Scientist: The surface this nanobody covers is mostly loops, with some helix and strand, and it mixes hydrophobic and charged side chains. It belongs to a DUF4241 domain-containing protein from Kribbella.

The target sequence is: MSFDEWLDAEELLEQGAQHRWPERDVSTLEVVEVCHLDLATGRVVAVDPAYFHSFEDARPVVAEVAPGTYPVLLSVVAWPSTEESHRDSRAVTAATLKISDAPVARWEWLDERADGTVLGVGVDAGTACFYDASQRESLALLSEDEDRVEAALFEAADAGFAAVPDASGGTAAVFIGCGMGDGFYPIRIGRDASDRVAMVMIDLELLNHSTGRVDPASNRT

The starting nanobody is: QVQLVESGGGLVQAGGSLRLSCAASGRSFDLYSMGWFRQAPGKERESVAAINNILLIKHYADSVKGRFTISRDNSKNTVYLQMNSLKPEDTAVYYCAATRSFDVEKEEYYLYWGQGTQVTVSS

Modelled complex:
Amino acid sequence: MSFDEWLDAEELLEQGAQHRWPERDVSTLEVVEVCHLDLATGRVVAVDPAYFHSFEDARPVVAEVAPGTYPVLLSVVAWPSTEESHRDSRAVTAATLKISDAPVARWEWLDERADGTVLGVGVDAGTACFYDASQRESLALLSEDEDRVEAALFEAADAGFAAVPDASGGTAAVFIGCGMGDGFYPIRIGRDASDRVAMVMIDLELLNHSTGRVDPASNRT
Amino acid sequence: QVQLVESGGGLVQAGGSLRLSCAASGRSFDLYSMGWFRQAPGKERESVAAINNILLIKHYADSVKGRFTISRDNSKNTVYLQMNSLKPEDTAVYYCAATRSFDVEKEEYYLYWGQGTQVTVSS
């Protein structure tokens, strides 16, 4: 798949935008702040939670930012629903860690190489996750509690996200339900005019399967 | 764990119709893409039809295109296979299966399977 055929990152953040689909009604894009993530060292990792206990070394850091607590935004595709099928009417198309309020001046694919490959999240349990690199060992220990991990995975799939607390009551990790399920999801970095990281986005691919945007002027009748 | 139970199989004359149902246990049904597979005696199990959980895109084996229709009703945790214009070569055990993969055509990606229901088409 060529990532240059994917929608611009700004389209994934456009509250209220409407899109057409091959087999579904017109959707509305909802951009929602769902929680905050604590970045004790500012070293952002994005990974499938199934890999917490599978690796001996730290996962590649996808961004380095100032230590702090940052909002997590979900970009949700919302289709019209009947009262009988509310849960099948919403799916996450992007998860974004908002580092600053500065306008994004440009977007780039993480670690894009000459052959067009990029860094991203390989998903085998239908879920992606943001966490601070310092949380790796505590999350690996947490993952030994199978019931707790399973509950968080189902919450993320059902609600779009699940916040995983640390011992101090902060948020150690944020699980993101991947609406398209298992696959590979690239990371986009939004940088401000001073070339500082303003946003870190996992692009969950879903909106790229839309067949076009609805023009607001044509929809005014 | 998701449990899948097929129903609606039976004996039918060639040219007839049957509707298979697959009831899923649990509130997580809408998280899975669903597929129907079949296995005739002495043959490998093959994909028949699949439906994506979010995009609702449908896939069919060439041998059943135009005759079979897959659908799902998430409010009832059920997937259906409407089989029309049945032929003796459609005789098989039909299995319902669930996957979290977007690639719904690969059998190895399906995590949960029903016990199967027999469909027999007499000439």

Where do they meet?

Colleague: Numbering each chain sequentially, rather than by an antibody scheme, CDR1 lies against target R87, F154 and A157. CDR2 covers W21, R24, W79, A91, L206 and H209, while CDR3 reaches A125, M180, D182 and H209. All structures and binding changes here are computed, not measured in a lab.

Scientist: What do the binder mutations R27→Q and R100→H do in the first round?

Colleague: R27 has no steady contact, while R100 hydrogen-bonds to the backbones of target A125 and D182. The pair is predicted to weaken binding greatly. No reliable placement emerges, and the two effects can't be separated.

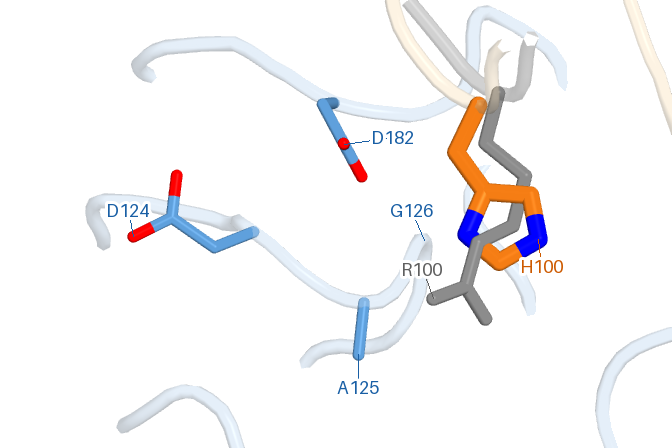
R100→H near target D124, A125, G126 and D182, with the old side chain gray, the new one orange and target residues blue. Only one of the repeated predictions is pictured each time, with dashes for its possible hydrogen bonds; some don't hold up in repeat predictions, and the text doesn't count them.

Scientist: What about R100→G alone, at that same site by target A125 and D182?

Colleague: The modelled interaction stays about the same. Glycine loses the A125 bond but keeps the one to D182, which joins two backbones, so the arginine side chain seems dispensable. The starting design remains the template, the best so far on which each round builds.

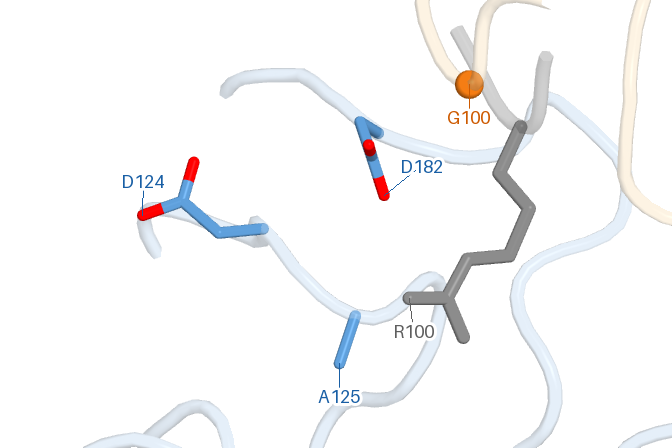
R100→G beside target D124, A125 and D182.

Scientist: And D30→G with I54→Q?

Colleague: D30 forms a salt bridge with target R87. I54 rests against target W79 and A91, and its backbone bonds to R24. This variant is expected to be a much weaker binder, with no dependable pose. Losing the charge pair or putting a polar amide in a hydrophobic spot could be responsible.

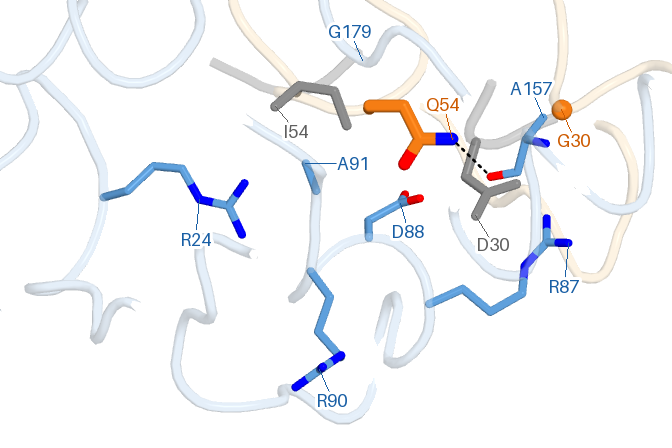
D30→G and I54→Q with target R24, R87, D88 and A91.

Scientist: How about I54→Y with I57→K?

Colleague: I54 sits by target W79 and A91, and I57 only grazes E23. The modelled interaction gets far weaker, and the placement is uncertain. Tyrosine may crowd its site, though the lysine could also contribute.

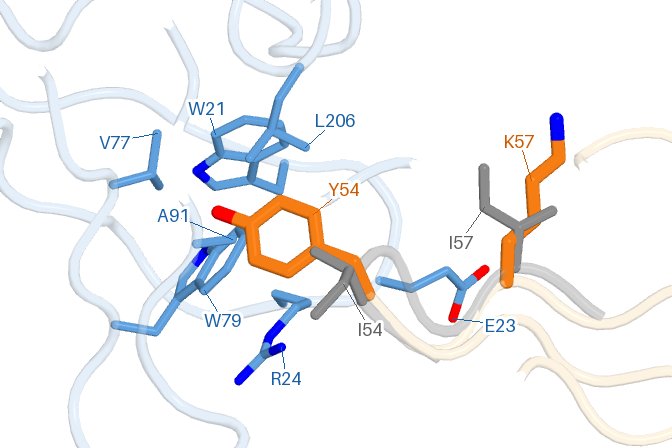
I54→Y and I57→K laid onto the template's pose, near target E23, R24, W79 and A91.

Scientist: What happens with L56→W and R100→G together?

Colleague: L56 lies against target R24, and R100 bonds to A125 and D182. The pair is predicted to strengthen binding, and both enter the template. W56 spans target R24 and D88, while G100 keeps the D182 bond. Binder N53 gains a hydrogen bond to the target's M180 backbone, and binder K58 a salt bridge with E23. Since R100→G alone changes little, tryptophan probably supplies the gain, its broad ring covering more of these loops.

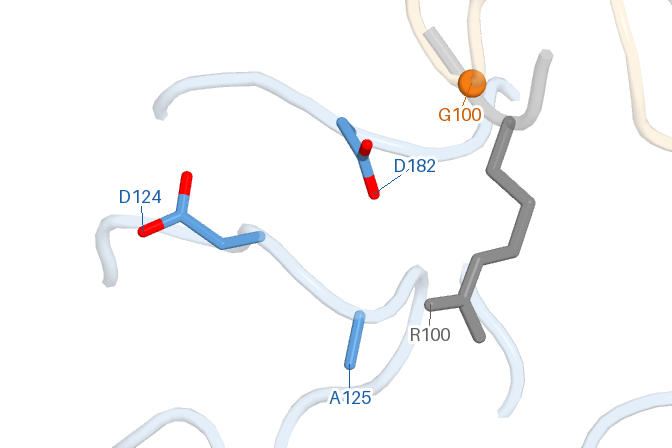
R100→G, one of this round's mutations, near target D124, A125 and D182.

Scientist: What does S101→K do on that template?

Colleague: S101 brushes target M180 and D182. The mutant is expected to be a much weaker binder. Lysine settles against D182 and binder L31 against A157, but the new links from binder N53, W56 and K58 to target M180, D88 and E23 disappear. In this setting, accommodating lysine may shift CDR2.

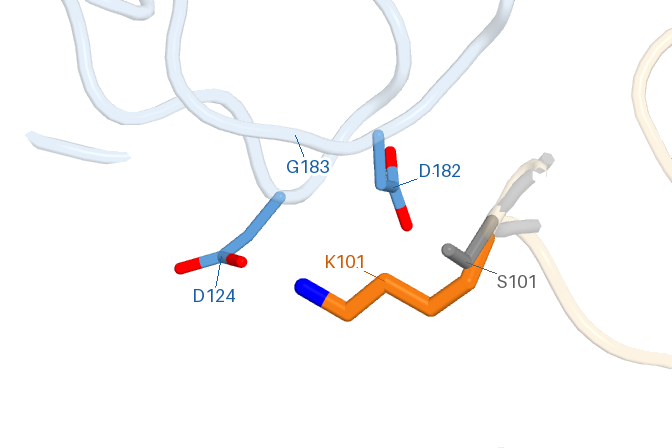
S101→K near target D124, D182 and G183.

Scientist: And N53→Y with L55→Q?

Colleague: N53 bonds to the target's M180 backbone, and L55 nestles among target W21, W79, L206 and H209. Predicted binding weakens sharply, leaving no trustworthy pose. A lost hydrogen bond and polarity in a hydrophobic pocket are both plausible causes.

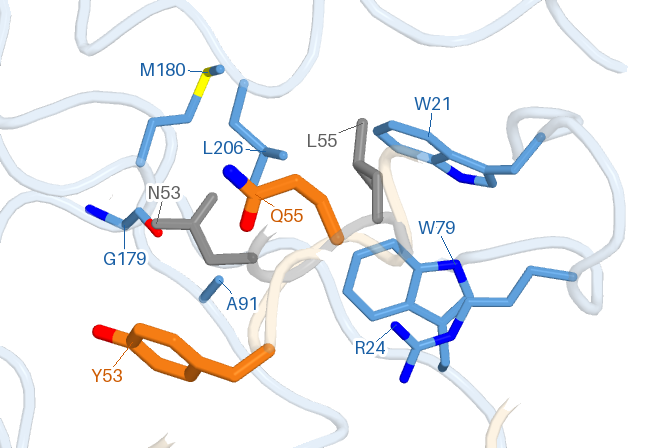
N53→Y and L55→Q among target W21, W79, M180 and L206.

Scientist: What about G100→H?

Colleague: G100 shares a backbone hydrogen bond with target D182. The modelled interaction gets much weaker. Histidine keeps that bond and leans on D182, but binder N53 loses its bond to M180. Since arginine is tolerated in the starting design, the trouble may be a rigid ring near the backbone rather than size.

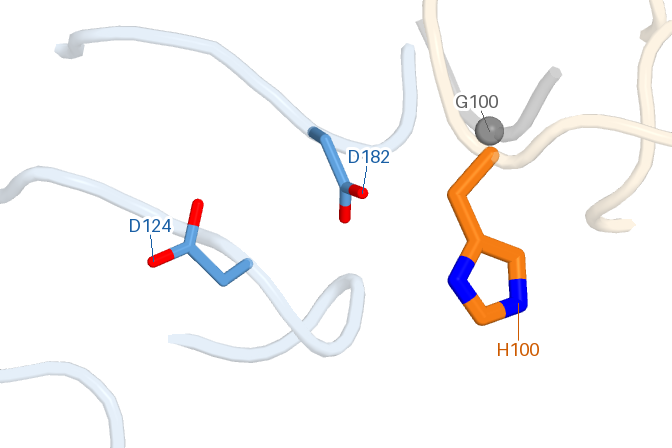
G100→H beside target D124 and D182.

Scientist: How does F102→L fare?

Colleague: F102 lies against target M180 and H209. Leucine is predicted to weaken binding greatly, with no reliable placement. Hydrophobicity alone seems insufficient, and a flat ring may fit better against methionine and histidine.

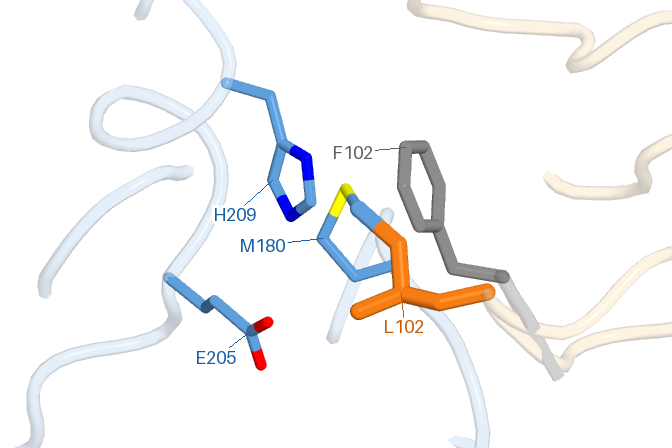
F102→L near target M180, E205 and H209.

Scientist: And S28→V with S101→Q?

Colleague: Both serines make only glancing contact, S28 with target F154 and S101 with M180 and D182. A much weaker binder is expected. Valine still just skims F154, and glutamine D182. Binder L31 meets A157, but N53 loses its M180 bond. The resemblance to S101→K hints at position 101, without isolating it.

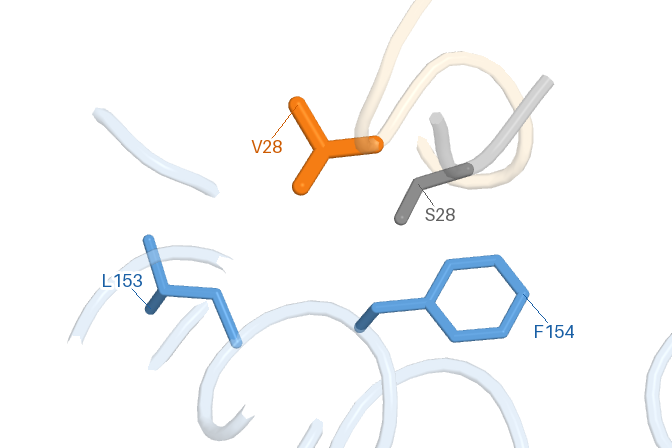
S28→V near target L153 and F154, with the old binder laid onto the new pose.

Scientist: What does L55→V do?

Colleague: L55 occupies the pocket of target W21, W79, L206 and H209. The modelled interaction becomes far weaker, and the pose is unresolved. Valine is hydrophobic too, but shorter and branched nearer the backbone, so it probably can't fill the same space.

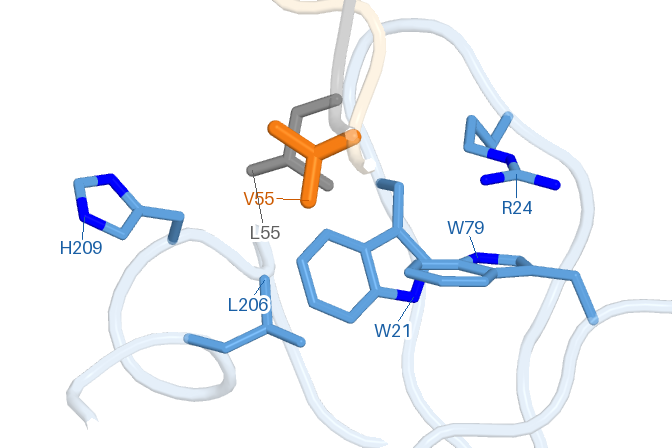
L55→V among target W21, W79, L206 and H209.

Scientist: How about W56→G with F102→W?

Colleague: W56 covers target R24 and D88, and F102 meets M180 and H209. Together the mutations are predicted to weaken binding severely, and no convincing complex forms. Glycine removes a broad contact surface and tryptophan may be too large at 102, so either could matter.

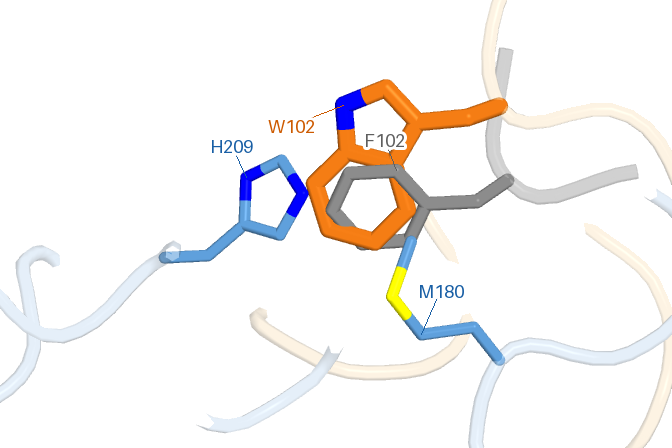
F102→W laid onto the template's pose, beside target M180 and H209.

Scientist: And R27→G with L55→F?

Colleague: In this template R27 rests on target F154, while L55 sits in its pocket by W21 and W79. This is expected to be a far weaker binder, of uncertain placement. Phenylalanine may overfill the pocket, but removing the arginine clouds that reading.

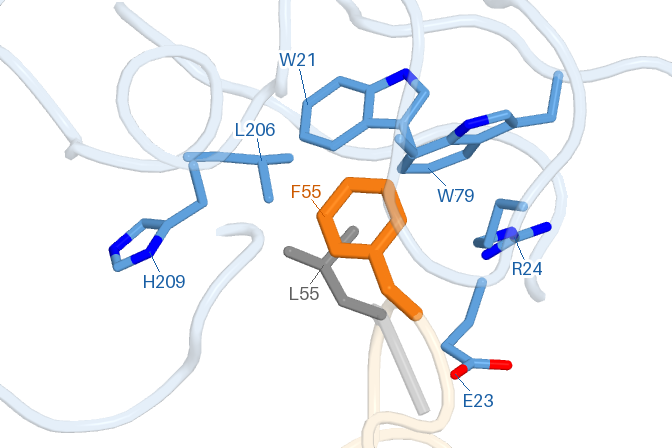
L55→F laid onto the template's pose, among target W21, W79, L206 and H209.

Scientist: What happens with G100→E?

Colleague: G100 has its backbone bond to target D182. Glutamate makes the modelled interaction much weaker, with no dependable pose. Repulsion from the acidic D182 is a reasonable guess.

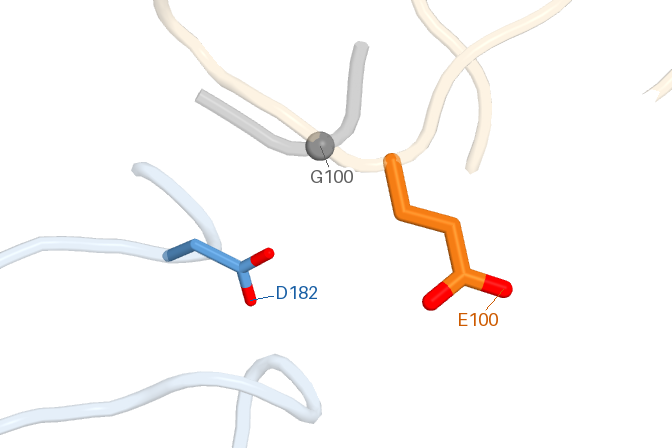
G100→E beside target D182.

Scientist: And L55→S with F102→L?

Colleague: L55 contacts target W21, W79, L206 and H209, and F102 contacts M180 and H209. Binding is predicted to weaken greatly, again without a settled pose. F102→L does that alone, so serine's share is unknown, though a small polar group seems ill suited to the pocket.

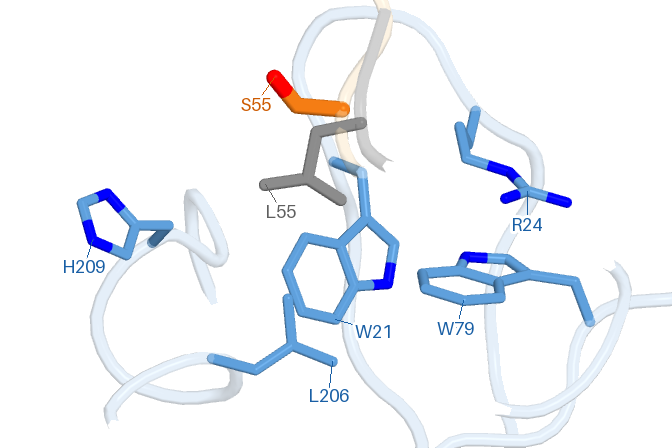
L55→S laid onto the template's pose, among target W21, W79, L206 and H209.

Scientist: What does I54→V do?

Colleague: I54 touches target W79 and A91, with a backbone bond to R24. The modelled interaction gets stronger, and V54 joins the template. It keeps R24 and W79 while trading A91 for M180 and L206. Being one carbon smaller may let it seat more snugly while staying hydrophobic.

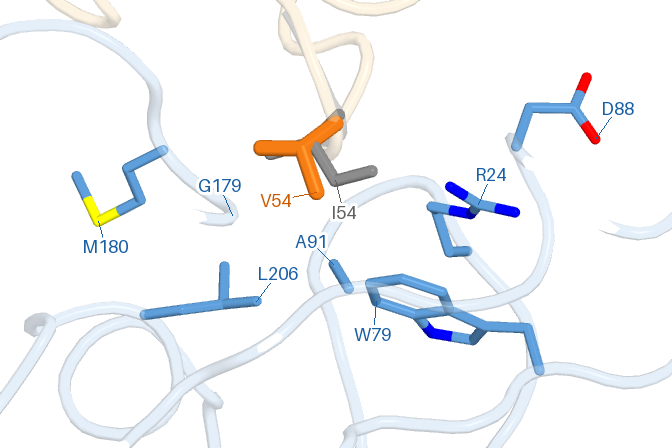
I54→V among target R24, W79, A91, M180 and L206.

Scientist: How about N52→D with S101→K?

Colleague: N52 has no steady target contact, and S101 grazes target M180 and D182. The variant is expected to be a stronger binder and becomes the template. K101 rests against D182, binder I57 gains contact with target P22, and D52 still has no steady partner on the target. Unlike in the earlier S101→K round, the CDR2 contacts survive. D52, V54 or both may help accommodate lysine, but the contacts don't show how.

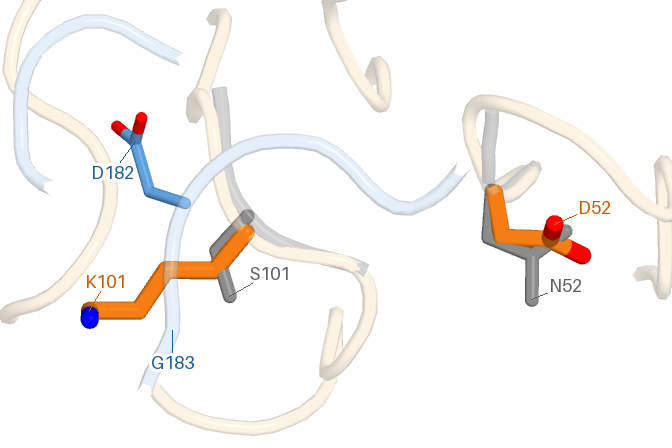
N52→D and S101→K, with target D182 and G183.

Scientist: Which design is best overall?

Colleague: That one, carrying N52→D, I54→V, L56→W, R100→G and S101→K. It is expected to be a much stronger binder than the start, and its interface is predicted with confidence.

Its sequence is: QVQLVESGGGLVQAGGSLRLSCAASGRSFDLYSMGWFRQAPGKERESVAAIDNVLWIKHYADSVKGRFTISRDNSKNTVYLQMNSLKPEDTAVYYCAATGKFDVEKEEYYLYWGQGTQVTVSS

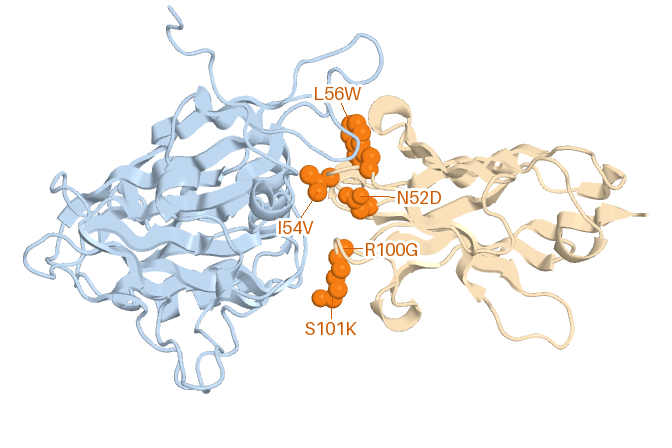
The whole final complex, with the target pale blue, the binder pale orange and side chains that differ from the start as orange spheres.

Scientist: So what does this target want from a binder?

Colleague: The predictions favor a closely fitted hydrophobic CDR2: valine at 54 against target W79, M180 and L206, leucine at 55 among W21, W79, L206 and H209, and tryptophan at 56 across R24 and D88. Around these, they favor binder N53 bonding to the M180 backbone and K58 pairing with E23.

In CDR3 they favor phenylalanine at 102 against target M180 and H209, and a backbone bond from position 100 to D182, for which glycine suffices. Lysine at 101 is favored only in the design that also has D52 and V54.

They argue against valine at 55, leucine at 102, and histidine or glutamate at 100. Polar or bulkier replacements at 54 and 55 also look unfavorable, though that evidence comes only from paired mutations.